Designing a minibinder against a DUF4468 domain-containing protein

The target is a DUF4468 domain-containing protein with this sequence: MIKRFAYLIFINLLCLSFTSKADEITLESIPSTEGAGLICRKNKIEINIYGETYRGKITVIKNSNRYQVISNAEYYNVPIYYHDENIKSEVVFTVTKRYFIQNKKVVSAISSDPIDKEKAEEELSLISIALKEAHENKKCLSWNIQ

The starting design is a 76-residue minibinder: MSFDEEREEWIAEVVEAARELAAELAREGSDAKFVYVAVTDEEDAREIARRLNGTFLPPDDDDDEYKVAVPVRPAR

Co-folded model of the target and the binder:
Amino acid sequence: MIKRFAYLIFINLLCLSFTSKADEITLESIPSTEGAGLICRKNKIEINIYGETYRGKITVIKNSNRYQVISNAEYYNVPIYYHDENIKSEVVFTVTKRYFIQNKKVVSAISSDPIDKEKAEEELSLISIALKEAHENKKCLSWNIQ
Amino acid sequence: MSFDEEREEWIAEVVEAARELAAELAREGSDAKFVYVAVTDEEDAREIARRLNGTFLPPDDDDDEYKVAVPVRPAR
């Protein structure tokens, strides 16, 4: 029992080590009530944004001279840490979006919600804000989307 | 590369991504009825609508994008 559990933990730690060649930074320039972070990998960056009733993840995928941005947002009925016998925190609404970017311009967007151009521009600006902060801290230097 | 080859590659990528999102929403039991695609060229939107069996949506007065609504759960 214990040996098998330790083996599973060891395997997971080894996997994390092989995939942990990444820059990480806690972000202060992005508005959030529970924090925000950026992880930069060779071909992918991830921005996680946490609120009391919100979990957001923006993934930027580099493919040659093109980028895809995948935004996944989960909205909760009550604060995520809330516990009550009769009410549990559950995801009540999700929004998934994908943006295709070529030559620094959005050429198309796909969304589970009706598309709002102003909201899309605001969401995409978070990438520039995050990378600017990371660069000021000498992190994620191989990434330049601006 | 020719304009037609670049356009075809781009449209195919958008079509595939829209199908993947629709399938994911259906699989998760989402309340969403449509996946929306927005592009800046009317002919591209109409071609995307044709490939996805979706509905072309002309832009609103203040919107310079053309949209396609794709059913998450297509008719049988």
């Amino acid at each position: 029992m214990i040996k098998r559990f330790a083996y599973l933990i060891f395997i997971n730690l080894l996997c994390l080590s092989f995939t942990s060649k990444a820059d990480e930074i806690t972000l202060e320039s992005i508005p959030s009530t529970e924090g925000a972070g950026l992880i930069c990998r060779k071909n992918k960056i991830e921005i996680n944004i946490y609120g009391e009733t919100y979990r957001g993840k923006i993934t930027v995928i580099k493919n040659s001279n093109r980028y895809q941005v995948i935004s996944n947002a989960e909205y909760y009925n009550v604060p995520i840490y809330y516990h009550d016998e009769n009410i549990k925190s559950e995801v009540v609404f999700t929004v998934t979006k994908r943006y295709f970017i070529q030559n620094k311009k959005v050429v198309s967007a796909i969304s589970s919600d009706p598309i709002d151009k102003e909201k899309a521009e605001e969401e995409l600006s978070l990438i520039s804000i995050a990378l600017k902060e990371a660069h000021e801290n000498k992190k994620c230097l191989s990434w330049n989307i601006q | 590369m020719s304009f037609d080859e670049e356009r075809e590659e781009w449209i195919a990528e958008v079509v595939e991504a829209a199908r993947e999102l629709a399938a994911e929403l259906a699989r998760e039991g989402s309340d969403a009825k449509f996946v929306y695609v927005a592009v800046t060229d009317e002919e591209d939107a109409r071609e995307i609508a044709r490939r996805l069996n979706g509905t072309f949506l002309p832009p609103d007065d203040d919107d310079d994008e053309y949209k396609v609504a794709v059913p998450v759960r297509p008719a049988r």

The binder's first strand pairs with a target strand, through backbone hydrogen bonds from binder Tyr36 and Ala38 to target Ser111 and Ala109. Its first helix lies across the target's sheet, with Trp10, Val14, Ala18 and Leu21 covering a patch that includes target Val107, Phe100, Ile110 and Thr96. Binder Glu9 and Glu13 form salt bridges with target Arg66, and binder Asp64 forms one with target Lys117.

All structures and binding effects here are model predictions, so experiments might show something different. Each mutant is built on, and compared with, the best design so far, called the incumbent. Mutations always refer to the binder.

1. Problem: Is binding lost with Asp31→Arg + Val39→Phe + Thr40→Ile? Solution: No, predicted binding improves, and this mutant becomes the incumbent. In a loop, Arg31 reaches target Phe93, where Asp had no stable contact. At the end of the first strand, Phe39 packs against target Val107 and Ser108, which Val only grazed. Ile40 also rests on Val107 and forms a backbone hydrogen bond with it. Longer strand pairing and more nonpolar burial plausibly help, but no single mutation can take the credit.

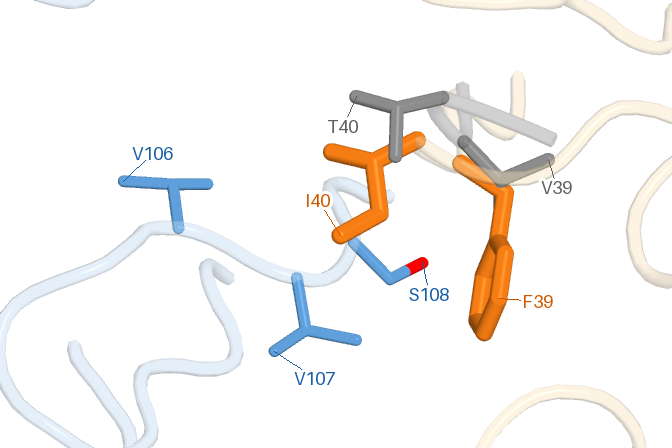
Val39→Phe and Thr40→Ile beside target Val106, Val107 and Ser108, with old side chains gray, new ones orange and target residues blue. Each close-up shows one of several predicted models, with close polar atoms joined by dashes; the text follows the consensus of the predictions, so the two can differ.

2. Problem: If we introduce Ala38→Phe, does binding go down? Solution: Yes, it is predicted to drop sharply. This strand position keeps its backbone hydrogen bonds to target Ser108 and Ala109, and the ring adds contacts with Ala109, Pro114 and Ile115. However, binder Tyr36 loses target Ile115, and binder Glu13 and Arg31 lose their contacts with target Gln68 and Phe93. The ring probably crowds the junction and shifts the binder.

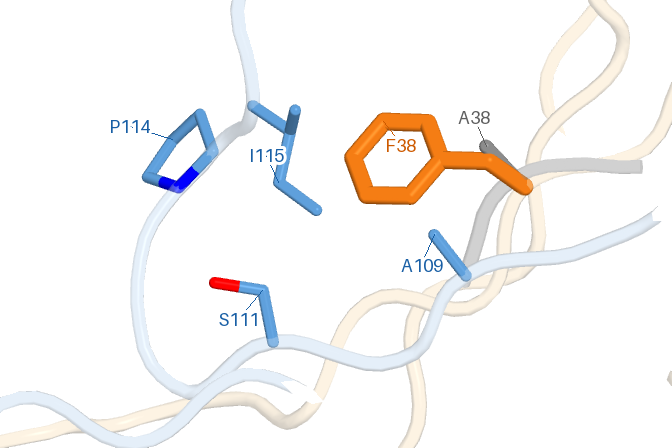
Ala38→Phe with target Ala109, Ser111, Pro114 and Ile115.

3. Problem: Would Ala38→Leu leave the binder binding any differently from the incumbent? Solution: Yes, more weakly in the model. Leu keeps the backbone bonds and touches target Ile115, but binder Tyr36 again loses that residue, and the salt bridge from binder Asp64 to target Lys117 disappears. The milder penalty with Leu than with Phe suggests that space here is limited.

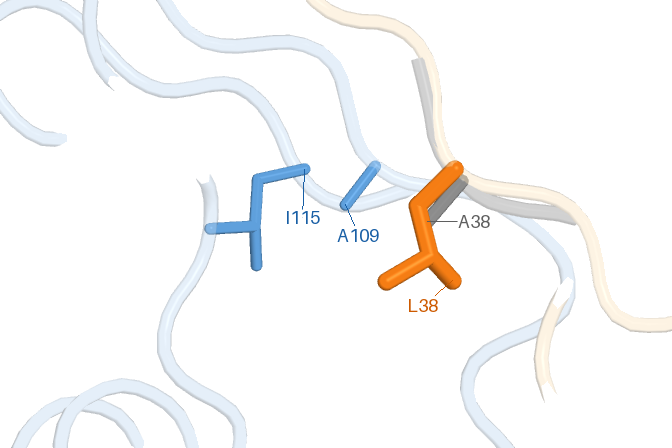
Ala38→Leu with target Ala109 and Ile115.

4. Problem: Does Ala18→Ile + Leu21→Thr + Asp63→Lys do anything to binding? Solution: Yes, it greatly weakens predicted binding. In the helix, Ile18 touches target Ile110 as Ala did. Thr21 trades Leu's packing on target Thr96 and Ser111 for contact with Ile110 and a hydrogen bond to Arg98. Loop position 63 has no lasting contact either way. Binder Glu20 gains a salt bridge to Arg98, but binder Val14 leaves target Phe100 and Ile110, so the new polar contacts may be poor compensation for disturbed helix packing.

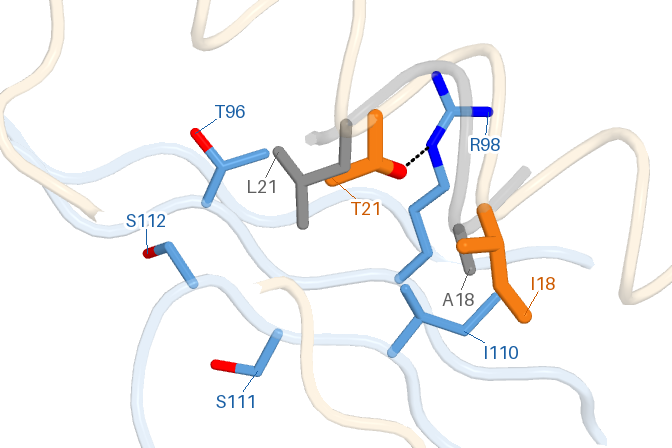
Leu21→Thr and Ala18→Ile with target Thr96, Arg98, Ile110, Ser111 and Ser112.

5. Problem: Is binding lost with Leu25→Phe? Solution: Yes, predicted binding declines steeply. Both side chains meet target Ser112, but distant contacts rearrange. Binder Trp10 loses target Arg66 and Phe100, while binder Phe39 picks up target Tyr99, Ala109 and Ile115. A rigid ring at this end of the helix may change how the whole binder sits.

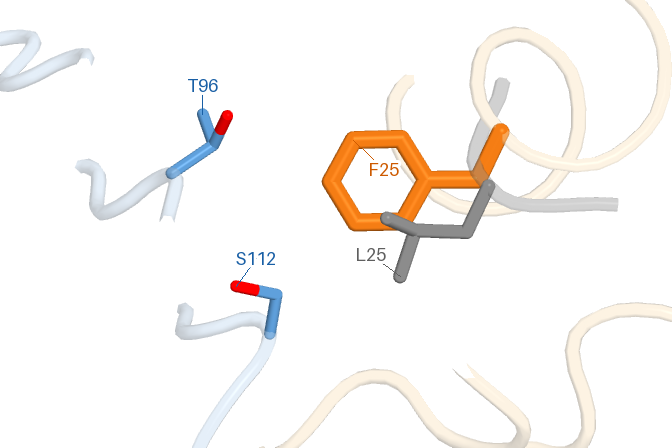
Leu25→Phe with target Thr96 and Ser112.

6. Problem: If we introduce Trp10→Leu, does binding go down? Solution: No, it is predicted to go up, and this mutant is the new incumbent. Leu keeps Trp's contacts with target Arg66, Phe100 and Val107, giving up Gln102. Binder Glu13 also loses target Gln68 and Phe100, and binder Phe39 loses Val107. These losses do not explain the gain, though a smaller hydrophobic side chain may fit this helix position more comfortably.

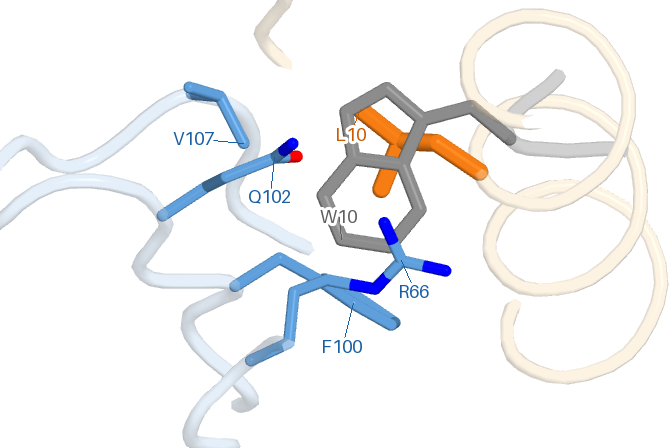
Trp10→Leu with target Arg66, Phe100, Gln102 and Val107.

7. Problem: Would Val37→Ile make the binder bind any differently? Solution: No, the prediction is essentially the same, and the incumbent stays. Both residues are branched, hydrophobic and suited to a strand, and both lie against target Ile110. The extra carbon finds no new partner.

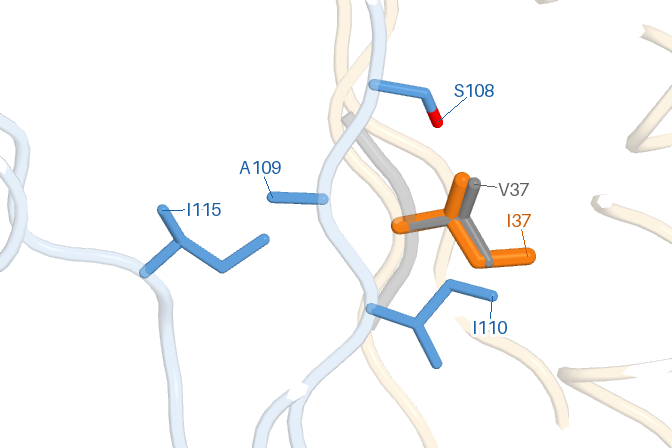
Val37→Ile with target Ser108, Ala109, Ile110 and Ile115.

8. Problem: Does Leu10→Phe + Val35→Ala + Lys67→Arg affect binding at all? Solution: Yes, it weakens computed binding considerably. Phe10 exchanges target Phe100 for Ser108, Ala35 remains marginal to the interface, and Arg67 on the second strand loses Lys's contact with target Ile115. Binder Ile40 loses its backbone bond to target Val107, and the Asp64 salt bridge goes too. A poorer fit for aromatics at position 10 would agree with the Trp result, but these mutations cannot be separated.

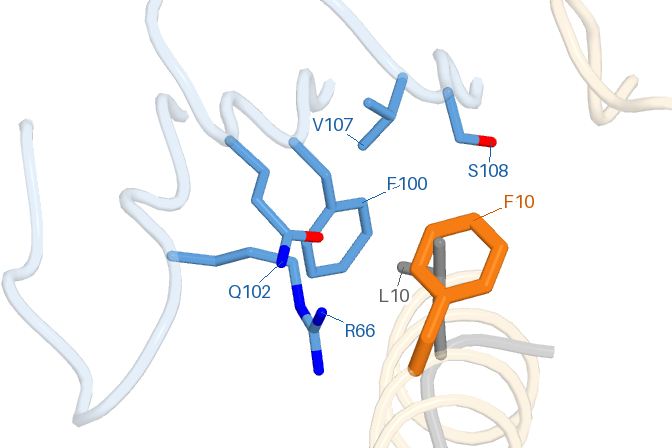
Leu10→Phe with target Arg66, Phe100, Gln102, Val107 and Ser108.

9. Problem: Is binding lost with Tyr36→His? Solution: No, it is preserved in the prediction, without displacing the incumbent. His keeps the backbone bond to target Ser111 and covers Asp113, Pro114 and Ile115 as Tyr does. Either flat ring seems adequate against this target loop.

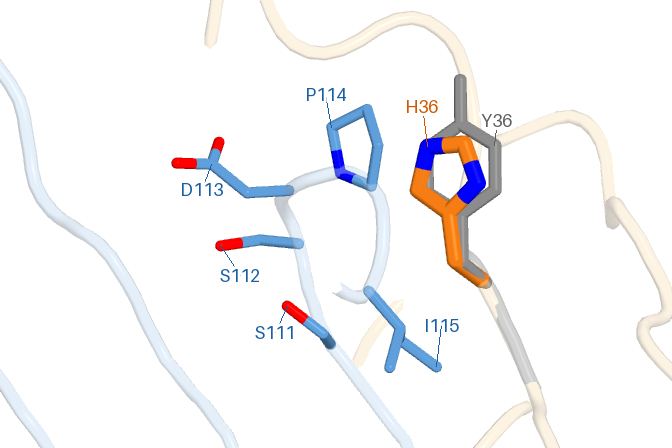
Tyr36→His with target Ser111, Ser112, Asp113, Pro114 and Ile115.

10. Problem: If we introduce Arg31→Glu, does binding go down? Solution: No, predicted binding holds steady, and Arg31 stays. The charge reversal removes the contact with target Phe93, and binder Glu9 loses its salt bridge to target Arg66. Neither appears essential, which hints that the first mutant's gain owes more to positions 39 and 40.

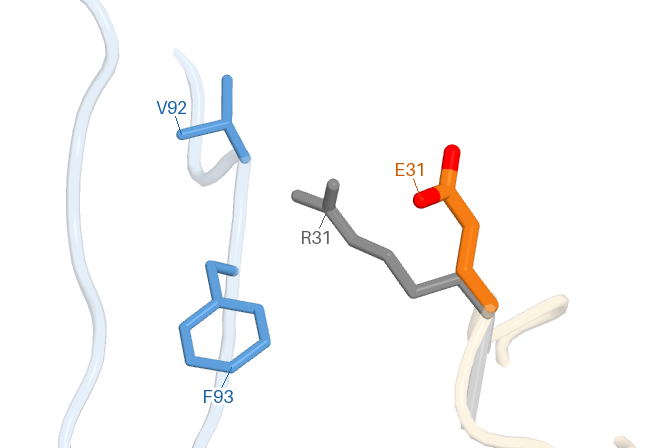
Arg31→Glu with target Val92 and Phe93.

11. Problem: Would Val37→Glu leave the binder binding any differently? Solution: Yes, it is expected to bind more weakly. Glu still touches target Ile110, but binder Ile40 loses its backbone bond to target Val107, and binder Lys67 leaves target Ile115. Since Ile is tolerated here, the likely trouble is a charge against a nonpolar surface, along with Glu's lower preference for strands.

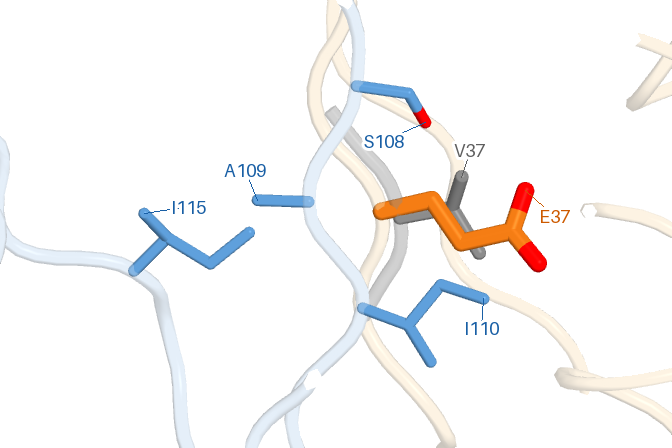
Val37→Glu with target Ser108, Ala109, Ile110 and Ile115.

12. Problem: Does Ala38→Gly + Phe39→Thr + Glu65→Phe do anything to binding? Solution: Not really, it is predicted to be neutral, so the incumbent stands. Gly38 retains the backbone bonds. Thr39 stays against target Ser108 and adds a hydrogen bond to the backbone of Val107. In a binder loop, Phe65 packs on target Val106, Ala109 and Ile115, where Glu only brushed Val106. Gains and losses may cancel.

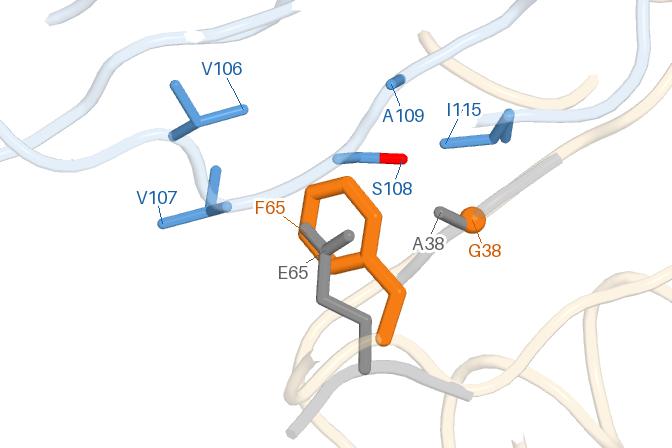
Ala38→Gly and Glu65→Phe with target Val106, Val107, Ser108, Ala109 and Ile115.

13. Problem: Is binding lost with Glu9→Gln? Solution: No, modelled binding is preserved, and Glu9 stays. Neutral Gln gives up the salt bridge and only skims target Arg66. Binder Glu13 still pairs with that arginine, which may make a second acid on the helix redundant.

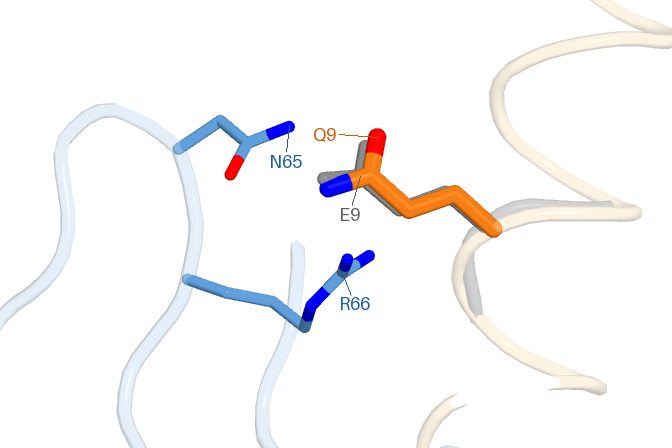
Glu9→Gln with target Asn65 and Arg66.

14. Problem: If we introduce Glu13→Asp + Leu21→Thr + Arg31→Gln, does binding go down? Solution: Yes, it drops in the prediction. Asp13 keeps the salt bridge to target Arg66 and touches Phe100, while Gln31 lets go of target Phe93. Thr21 again swaps target Thr96 and Ser111 for Arg98 and Ile110. Binder Ala18 loses Ile110, and binder Ile40 loses its backbone bond. Thr21 is a suspect, being shared with the fourth mutant, but it is not tested alone.

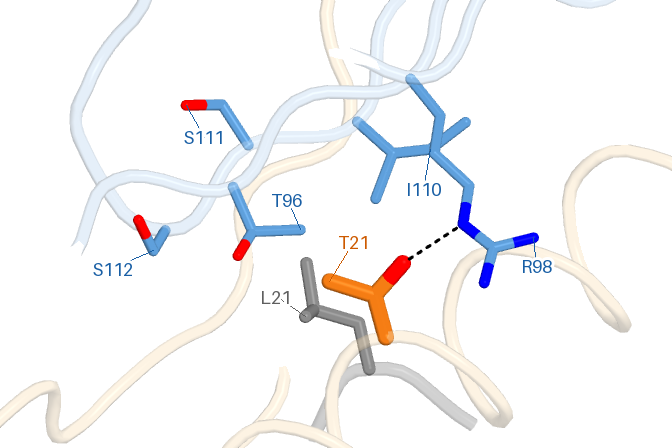
Leu21→Thr with target Thr96, Arg98, Ile110, Ser111 and Ser112.

15. Problem: Would Leu25→Lys make the binder bind any differently? Solution: No, essentially no differently in the model, so Leu25 stays. Lys maintains contact with target Ser112 and adds a hydrogen bond to the backbone of Thr94. This position apparently accepts a flexible chain, even a charged one, more readily than the Phe ring.

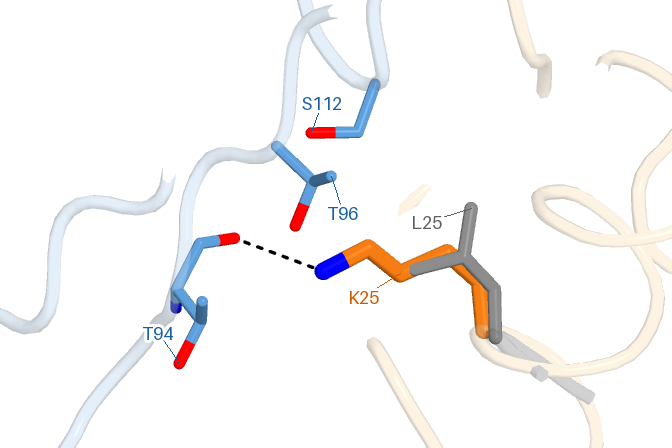
Leu25→Lys with target Thr94, Thr96 and Ser112.

16. Problem: Does Leu21→Ala + Ala38→Phe + Lys67→Thr affect binding at all? Solution: Yes, it weakens predicted binding. Ala21 no longer reaches target Thr96 or Ser111, and Thr67 loses target Ile115. Phe38 keeps its backbone bonds and now lies against target Val106, Ser108 and Ala109. Binder Ala18 loses target Ile110, and the Asp64 salt bridge breaks. Lost helix packing and crowding at the strand could both contribute.

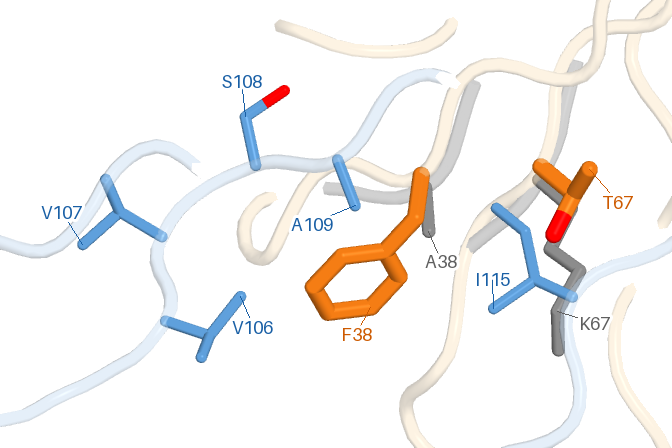
Ala38→Phe and Lys67→Thr with target Val106, Val107, Ser108, Ala109 and Ile115.

17. Problem: Is binding lost with Leu21→Asn + Phe34→Thr + Ala38→Asn? Solution: Yes, computed binding declines. Asn21 moves from target Thr96 and Ser111 to Ile110. Strand position 34 hardly meets the target before or after, and Asn38 keeps the backbone bonds without adding contacts. Binder Val14 and Ala18 both lose target Ile110, and binder Leu25 loses Ser112, suggesting that the helix sits less snugly.

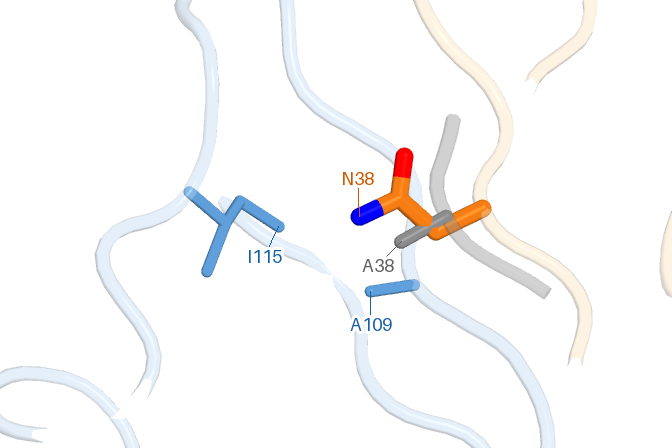
Ala38→Asn with target Ala109 and Ile115.

The best design overall is the sixth mutant, carrying Trp10→Leu + Asp31→Arg + Val39→Phe + Thr40→Ile. It is predicted to bind far better than the start, with a confidently modelled interface. Its sequence is: MSFDEEREELIAEVVEAARELAAELAREGSRAKFVYVAFIDEEDAREIARRLNGTFLPPDDDDDEYKVAVPVRPAR

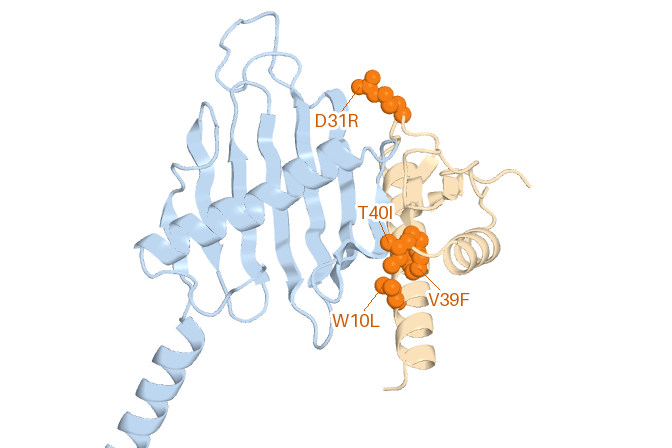
The final complex, with the target pale blue, the binder pale orange and side chains that differ from the start as orange spheres.

For this target, the predictions favor a binder strand whose backbone at positions 36, 38 and 40 pairs with target Ser111, Ala109 and Val107. Along it, they favor a ring such as Tyr or His at 36, Val or Ile at 37, and a very small residue at 38. Phe39 and Ile40 belong to a favorable combination, although Thr39 is tolerated alongside other changes.

On the helix, the predictions favor Leu over Trp at 10, with Val14 and Ala18 covering the hydrophobic patch around target Phe100 and Ile110. Leu21 is worth keeping, since every mutant replacing it fares worse, though each carries other mutations. Glu13 supplies an acid for target Arg66, while the charges at 9 and 31 each appear dispensable. The changes to avoid are bulk at 38, Phe at 25, Glu at 37, and new contacts that come at the cost of existing strand pairing or helix packing.